# Shaping a minibinder against an LCCL domain-containing protein

The target is an LCCL domain-containing protein from Hucho hucho.

Target sequence: QIIVYVCVCVVTHYPPTTPSVVPAIECDVRAGKINLPEFIAKCPSDCKQTKSQIYGTGVFASISSICNAAIHSGVITNSGGKVIVRKMAGQNIYRGSNSHGLRSLSLPKWRESFVVSVGKPKKGVIYPSTLDYIPSRPTYSKTGEVEFFF

Starting binder: DEEERFFRRLRRRIRAIADRINRRDDGDPDGSYRDIYNALKQLRRYIRRARRGRDGRYFFRAREEELESLDRLVDDLLEELEDLIEEEEQQ

Modelled complex:
Amino acid sequence: QIIVYVCVCVVTHYPPTTPSVVPAIECDVRAGKINLPEFIAKCPSDCKQTKSQIYGTGVFASISSICNAAIHSGVITNSGGKVIVRKMAGQNIYRGSNSHGLRSLSLPKWRESFVVSVGKPKKGVIYPSTLDYIPSRPTYSKTGEVEFFF
Amino acid sequence: DEEERFFRRLRRRIRAIADRINRRDDGDPDGSYRDIYNALKQLRRYIRRARRGRDGRYFFRAREEELESLDRLVDDLLEELEDLIEEEEQQ
């Protein structure tokens, strides 16, 4: 799966410099959309301004945005930065709070949670690829016309 | 007061939807994910009518930000339900 990408990046772009900057995720990306148990992500600046919602304190329901959860936890500031997301079993309750200039909401039991930490290199913890995202919502295929989200 | 009763009832209804999702995950279903999705869409319509006011007036202007946050929560739950429906229908 990976050999084609490596060949494109390494073989075809011969010098001068070679790695391109890792792109930031969007401010509204939710931890539940990434199908990895643990991963590193780069958060852009100004995610607080988007008001993407978060649910919980310290431990967040997986429908929470990654980057605002990281700001709420004090892991990054509104200037962005790299974070490690670790997915966990769901909690029976998520209590909202005000922390680091963001308000998180309460949520009852939710099936999947996550925590965030400073995004230092860690063995086996990778940036998500396109293949690690859960597919976009189906188009209107409920009537038997099959557009399997292709 | 009336405002607080409205929000208390609304939060209770949203909690009931989340509980239905969780019970289905636990193997104790109260309807299909699609049934839950349709119920939640009706609740979203109710919230959005309240934000715009019936007959052209806004309800609860002092707590509009809270109502907007609950609208967003409902949208977040709907998006999750869309993923769950897709996973179930691909089996």
């Amino acid at each position: 799966q990976i050999i084609v990408y490596v060949c494109v990046c390494v073989v075809t772009h011969y010098p001068p410099t070679t790695p391109s900057v890792v792109p930031a995720i969007e401010c509204d990306v939710r931890a539940g959309k990434i199908n990895l148990p643990e991963f590193i992500a780069k958060c852009p600046s100004d995610c607080k301004q988007t008001k993407s919602q978060i649910y919980g304190t310290g431990v967040f329901a997986s429908i929470s945005s990654i980057c605002n959860a990281a700001i709420h936890s004090g892991v990054i500031t509104n200037s962005g930065g790299k974070v490690i997301v670790r997915k966990m079993a769901g909690q029976n309750i998520y209590r909202g709070s005000n922390s680091h200039g963001l308000r998180s909401l309460s949520l009852p039991k939710w099936r999947e949670s996550f925590v965030v930490s400073v995004g230092k290199p860690k063995k086996g913890v990778i940036y998500p690829s396109t293949l690690d995202y859960i597919p976009s919502r189906p188009t209107y295929s409920k009537t038997g016309e099959v557009e399997f989200f292709f | 007061d009336e405002e607080e009763r409205f929000f208390r009832r609304l939060r209770r209804r949203i909690r009931a939807i989340a509980d239905r999702i969780n019970r289905r995950d636990d193997g104790d279903p109260d309807g299909s994910y699609r049934d839950i999705y349709n119920a939640l869409k009706q609740l979203r319509r109710y919230i959005r009518r309240a934000r715009r006011g019936r007959d052209g007036r806004y309800f609860f202007r002092a707590r509009e930000e809270e109502l907007e946050s609950l609208d967003r929560l409902v949208d977040d739950l709907l998006e999750e339900l869309e993923d769950l429906i897709e996973e179930e229908e691909q089996q």

All structures and binding effects described here were predicted, not measured.

## Mutant 1

With asparagine 22 to glutamine and glutamate 86 to tryptophan, the binder was predicted to engage the target far more strongly than its parent, the starting design. Binder Glu86, on helix 3, had made no steady contact, whereas tryptophan's broad ring lay against target Pro135, Ser136, Arg137, Pro138 and Phe149. On helix 1, position 22 traded a hydrogen bond to the backbone of target Lys109 for contact with Arg111. The newly covered surface probably helped, although the pose shifted and neither swap was tested alone. Both were carried forward.

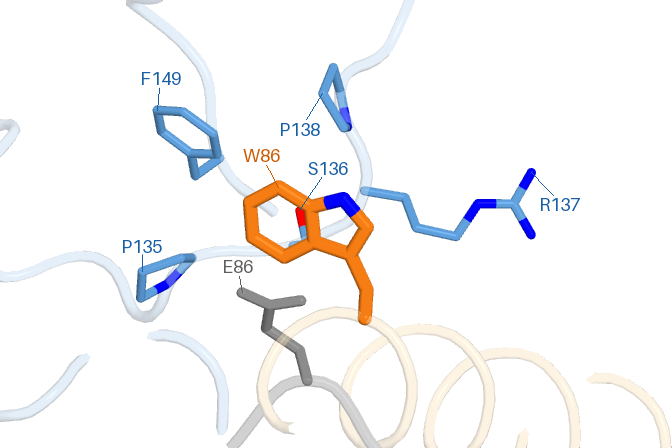
Glutamate 86 to tryptophan beside target Pro135 to Pro138 and Phe149, with the old side chain gray, the new one orange and target residues blue. Each close-up shows one of several predicted models, with close polar atoms joined by dashes; only those that persist from model to model count as bonds in the text.

## Mutant 2

Next came glutamine 22 to leucine and aspartate 83 to leucine: predicted binding worsened sharply. No reliable complex emerged. Binder Gln22 had touched target Arg111, while Asp83 had formed a salt bridge with target Lys33 and a hydrogen bond to the Arg137 backbone. Leucine can make neither bond, a possible cause. The parent stayed.

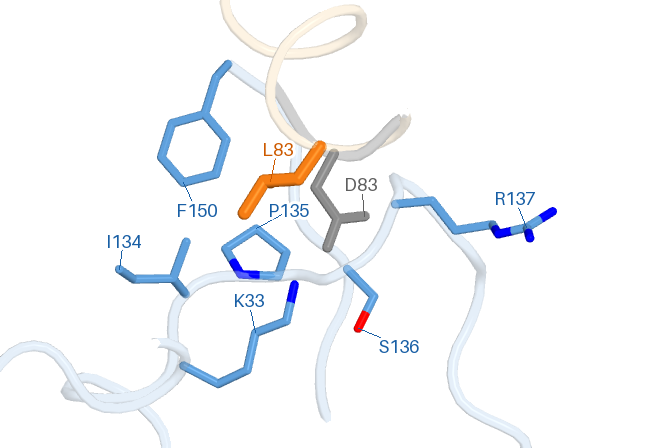
Aspartate 83 to leucine near target Lys33, Ser136 and Arg137.

## Mutant 3

Together, aspartate 19 to glutamate, leucine 73 to valine and leucine 84 to alanine were a non-event for predicted binding. The smaller Val73 still reached target Tyr55 and Leu107. Glu19 touched target Lys109 without the former salt bridge, and Ala84 no longer met target Arg111. These losses seemed tolerable in combination, but the swaps were not kept.

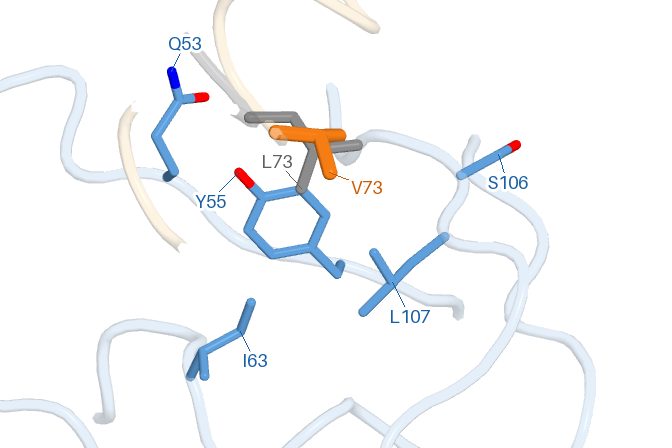
Leucine 73 to valine near target Tyr55 and Leu107.

## Mutant 4

Consider serine 69 to aspartate, which improved predicted binding. This helix 3 position kept its contact with target Leu105 and added a salt bridge to Arg103, on a target strand. Supplying a negative partner for that arginine most likely explained the gain. This mutant became the parent.

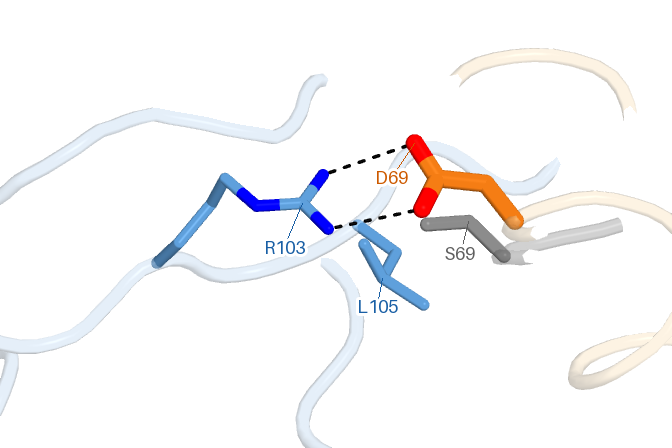
Serine 69 to aspartate beside target Arg103 and Leu105.

## Mutant 5

The computed outcome of arginine 15 to tryptophan, isoleucine 21 to aspartate and aspartate 76 to glutamate was a large loss. The binder found no dependable placement. Its Arg15 had hydrogen-bonded to the backbone of target Asn92 and Pro108, Ile21 had rested on target Trp110 and Arg111, and Asp76 had bonded to target Arg30, Gln53 and Tyr55. Putting a charge against Trp110 may have been costly, but no single swap could be blamed. All were dropped.

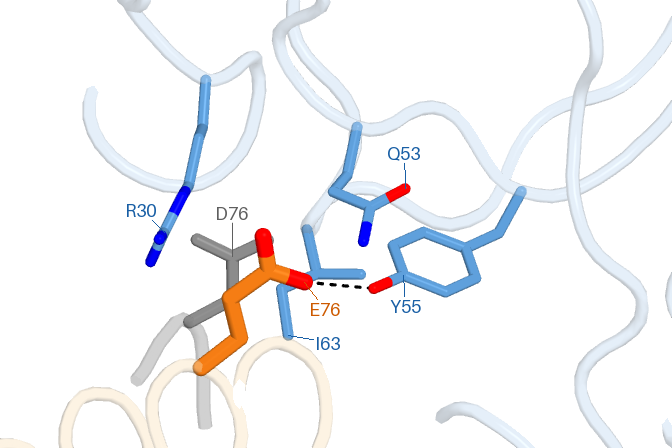
Aspartate 76 to glutamate among target Arg30, Gln53, Tyr55 and Ile63.

## Mutant 6

Introduced into the parent, aspartate 69 to alanine and glutamate 80 to aspartate produced a steep fall in predicted binding. Alanine gave up the salt bridge to target Arg103. The shorter Asp80 still reached target Trp110 and Arg111 but lost Lys33 and Ile63. The pose also moved, costing helix 1 several contacts. Lost charge and lost reach may both have mattered, and the parent was retained.

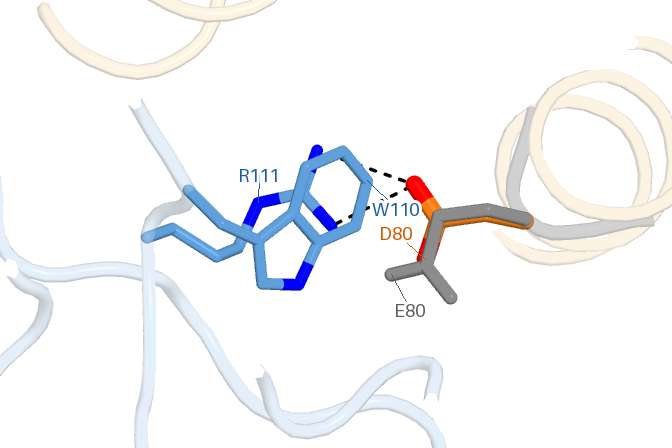
Glutamate 80 to aspartate near target Trp110 and Arg111, with the old binder laid onto the new pose.

## Mutant 7

The aspartate 76 to tryptophan mutant was predicted to engage the target far less strongly than the parent. It yielded no trustworthy pose. Binder Asp76 had paired with target Arg30 and hydrogen-bonded to Gln53 and Tyr55. A bulky, neutral ring presumably could not replace a compact acid in that polar network. The swap was discarded.

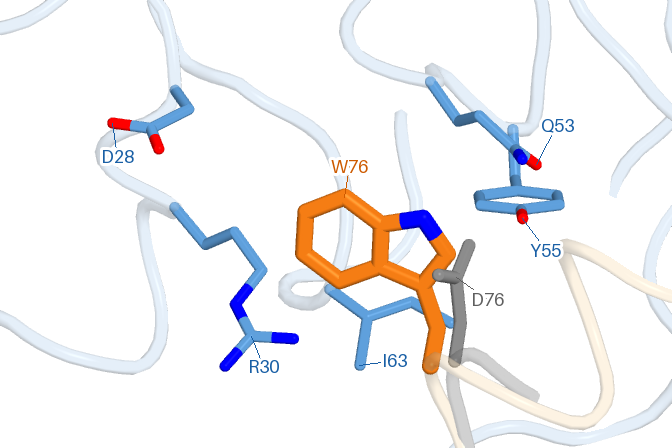
Aspartate 76 to tryptophan near target Arg30, Gln53, Tyr55 and Ile63.

## Mutant 8

Then came aspartate 76 to glutamate on its own: predicted binding worsened. Glutamate kept the hydrogen bond to target Tyr55 but lost both the Arg30 salt bridge and the Gln53 hydrogen bond. The charge was unchanged, so one extra methylene apparently carried the carboxylate out of position. Aspartate stayed.

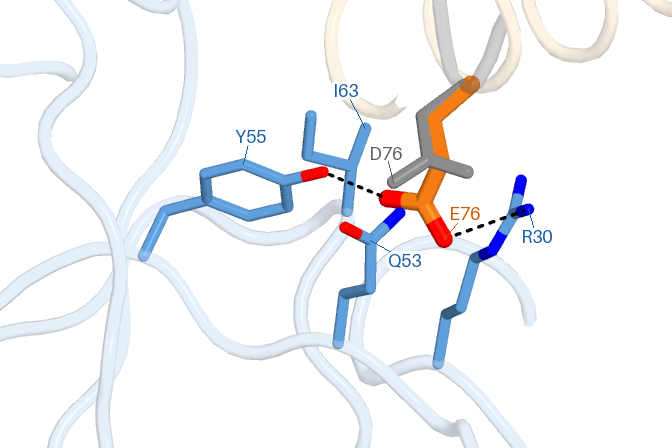
Aspartate 76 to glutamate near target Arg30, Gln53 and Tyr55, with the old binder laid onto the new pose.

## Mutant 9

Taken together, glutamine 22 to glutamate and glutamate 82 to aspartate were a gain for predicted binding. Position 22 left target Arg111 and formed a salt bridge with Lys109. Asp82 preserved the existing bridge to target Arg137, which binder Glu89 now joined. Extra charge pairing was a plausible cause, though the credit could not be divided. Both swaps entered the parent.

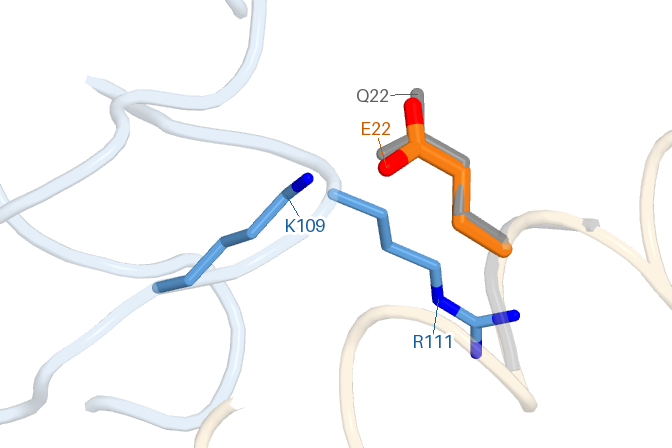
Glutamine 22 to glutamate near target Lys109 and Arg111.

## Mutant 10

Consider aspartate 19 to glutamine, which weakened predicted binding. Glutamine still touched target Lys109, but without a salt bridge. Glu19 had also lacked that bridge in mutant 3, with no net penalty, so negative charge near the lysine may have mattered more than the particular bond. The swap was not kept.

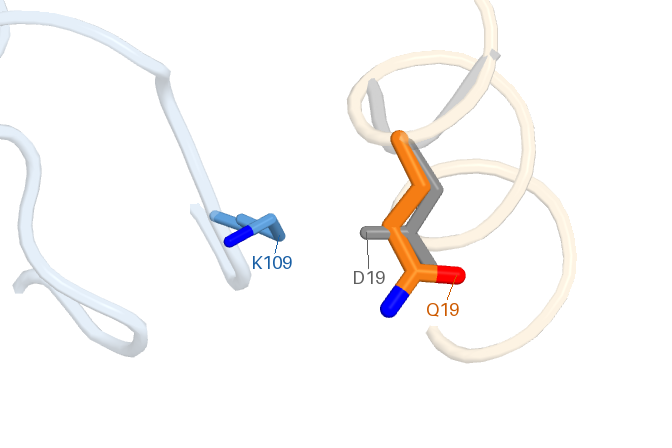
Aspartate 19 to glutamine beside target Lys109.

## Mutant 11

The modelled outcome of alanine 18 to methionine and glutamate 22 to glutamine was essentially no change. Binder Ala18 had touched target Lys109, whereas the long, flexible methionine spread over Leu107, Pro108 and Trp110. Gln22 lost the salt bridge to target Lys109, and the pose shifted. Better nonpolar contact may have offset the lost charge pair. The parent remained.

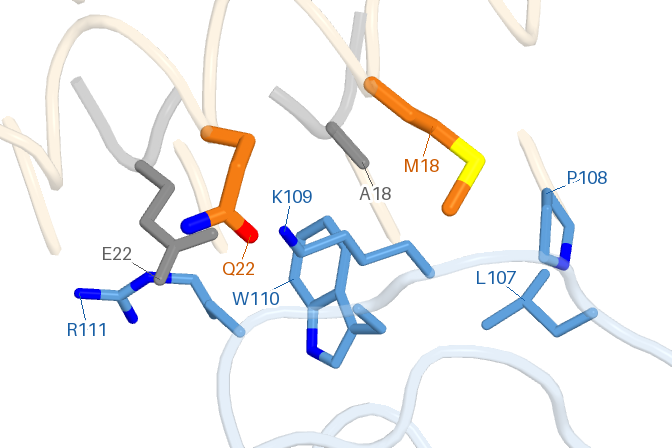
Alanine 18 to methionine and glutamate 22 to glutamine along target Leu107 to Arg111.

## Mutant 12

Made in the parent, leucine 77 to lysine and isoleucine 85 to leucine produced a large loss in predicted binding. No convincing complex formed. Binder Leu77 had leaned on target Trp110, while Ile85 had only grazed target Arg137. Replacing a hydrophobic contact with a positive charge, on an already basic surface, was the likelier cause. Neither swap survived.

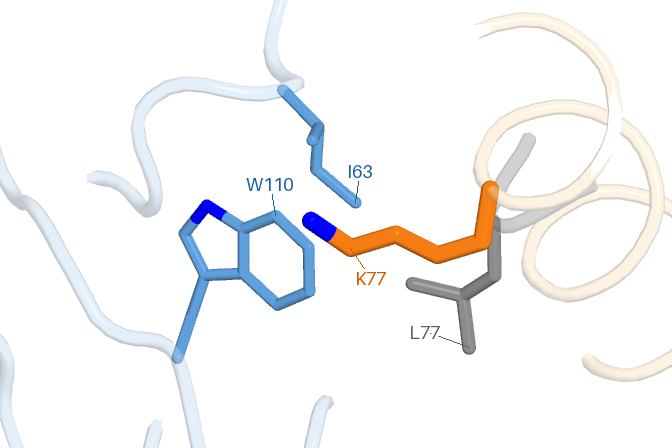
Leucine 77 to lysine near target Ile63 and Trp110, with the mutant laid onto the parent's pose.

## Mutant 13

Carrying arginine 15 to tryptophan, glutamate 79 to valine and leucine 84 to glutamine, the binder was expected to engage the target less strongly than the parent. Trp15 lay against target Pro108 and Lys109 but lacked arginine's backbone hydrogen bonds. Val79 lost the salt bridge to target Arg30, and position 84 still only brushed target Arg111. Either polar loss could have been responsible. The swaps were set aside.

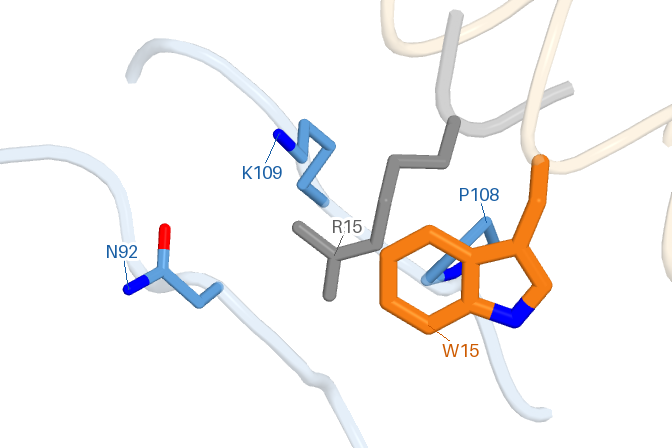
Arginine 15 to tryptophan near target Asn92, Pro108 and Lys109.

## Mutant 14

Next were aspartate 19 to glutamate and leucine 77 to proline: predicted binding deteriorated badly. The complex could not be modelled with confidence. Glu19, near target Lys109, had been tolerated in mutant 3, so suspicion fell on proline, which would remove leucine's contact with target Trp110 and could kink helix 3. The parent stood.

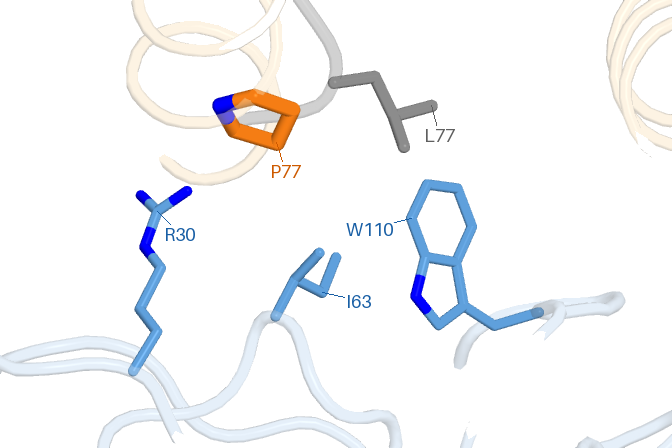
Leucine 77 to proline near target Arg30, Ile63 and Trp110, with the mutant laid onto the parent's pose.

## Mutant 15

As a pair, aspartate 69 to phenylalanine and aspartate 83 to tyrosine were a heavy loss for predicted binding. No credible pose was found. The two acids had bridged to target Arg103 and Lys33, respectively, and aromatic rings probably added bulk where charge was needed. Both aspartates stayed.

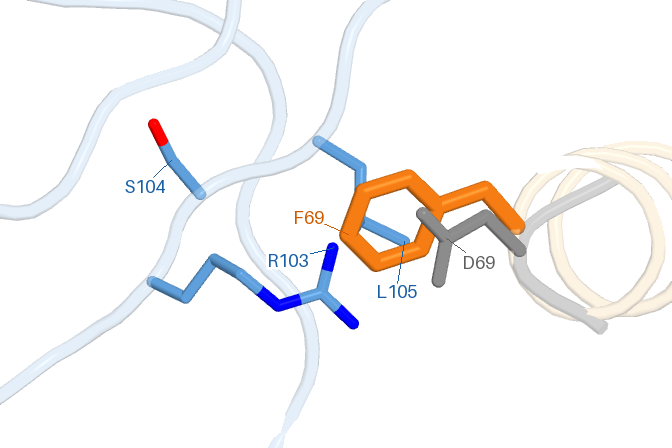
Aspartate 69 to phenylalanine near target Arg103 and Leu105, with the mutant laid onto the parent's pose.

## Mutant 16

Consider isoleucine 14 to glutamine, glutamate 65 to glutamine and aspartate 83 to valine, which together greatly weakened predicted binding. The binder's placement became uncertain. Its Ile14 had touched target Pro108, while Glu65 and Asp83 had paired with target Arg103 and Lys33. Neutralizing two acids at once may have been too much. None of the swaps was kept.

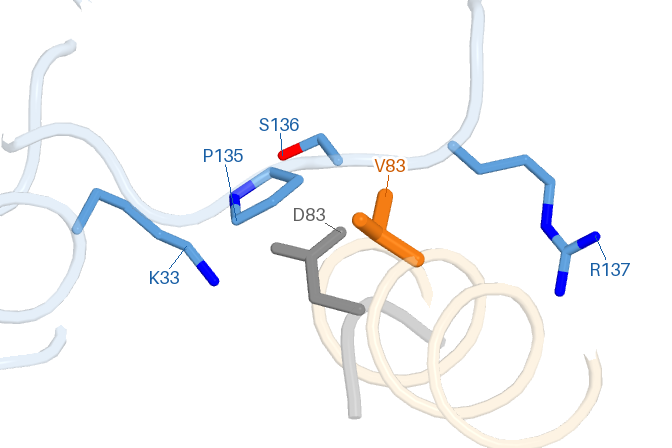
Aspartate 83 to valine near target Lys33, Ser136 and Arg137, with the mutant laid onto the parent's pose.

## Mutant 17

The predicted outcome of alanine 18 to methionine, leucine 84 to aspartate and glutamate 87 to arginine was an improvement. Met18 again covered target Leu107, Pro108 and Trp110, this time with binder Glu22 still paired to target Lys109. Asp84 turned a glancing contact with target Arg111 into a salt bridge. Position 87, formerly just brushing target Ile134, now put a like charge near Arg111, which offered no explanation for the gain. Met18 and Asp84 were plausible contributors, but neither was isolated. All three swaps were carried forward.

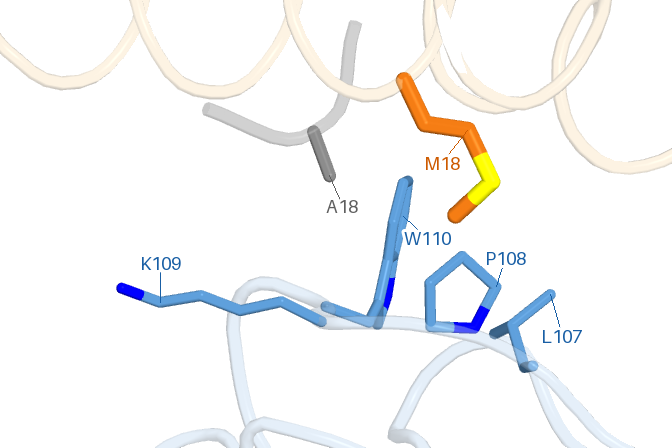
Alanine 18 to methionine against target Leu107, Pro108, Lys109 and Trp110.

## The best design

Mutant 17 was the best overall, with a confidently modelled interface and far stronger predicted binding than the start. It differed by Met18, Glu22, Asp69, Asp82, Asp84, Trp86 and Arg87.

Final binder: DEEERFFRRLRRRIRAIMDRIERRDDGDPDGSYRDIYNALKQLRRYIRRARRGRDGRYFFRAREEELEDLDRLVDDLLEELDDDIWREEQQ

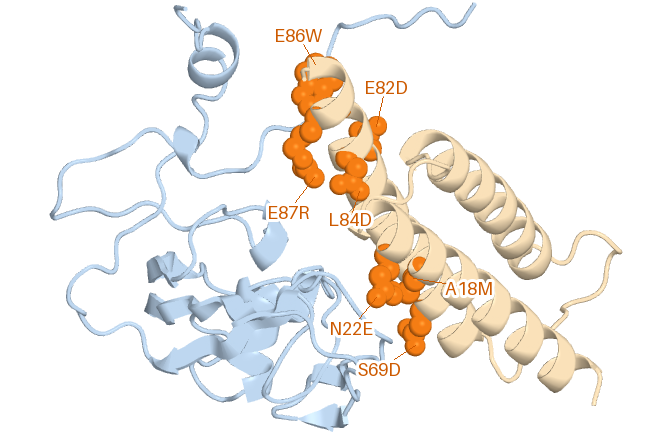
The whole final complex, with the target pale blue, the binder pale orange and side chains that differ from the start as orange spheres.

## What this target wants from a binder

The predictions favored acids facing the target's many basic residues. Helix 3 supplied most: binder Glu65 and Asp69 met target Arg103, Asp76 and Glu79 met Arg30, Asp83 met Lys33, Asp82 met Arg137, and Glu80 and Asp84 met Arg111. On helix 1, binder Glu22 paired with target Lys109, and Asp25 with Arg111. Single swaps supported aspartate at 69 and 76, and also at 19, although that residue made no steady contact in the final complex.

Between these charges, the models favored nonpolar side chains: binder Met18 and Leu77 on target Trp110, leucine or perhaps valine at 73 on target Tyr55 and Leu107, and binder Trp86 over target Ser136 to Pro138.

The predictions argued against lengthening or enlarging binder Asp76 and against neutralizing the interface acids. With less certainty, since other swaps came along, they also disfavored hydrophobic residues at 83, lysine or proline at 77, a charge at 21 and a shorter acid at 80.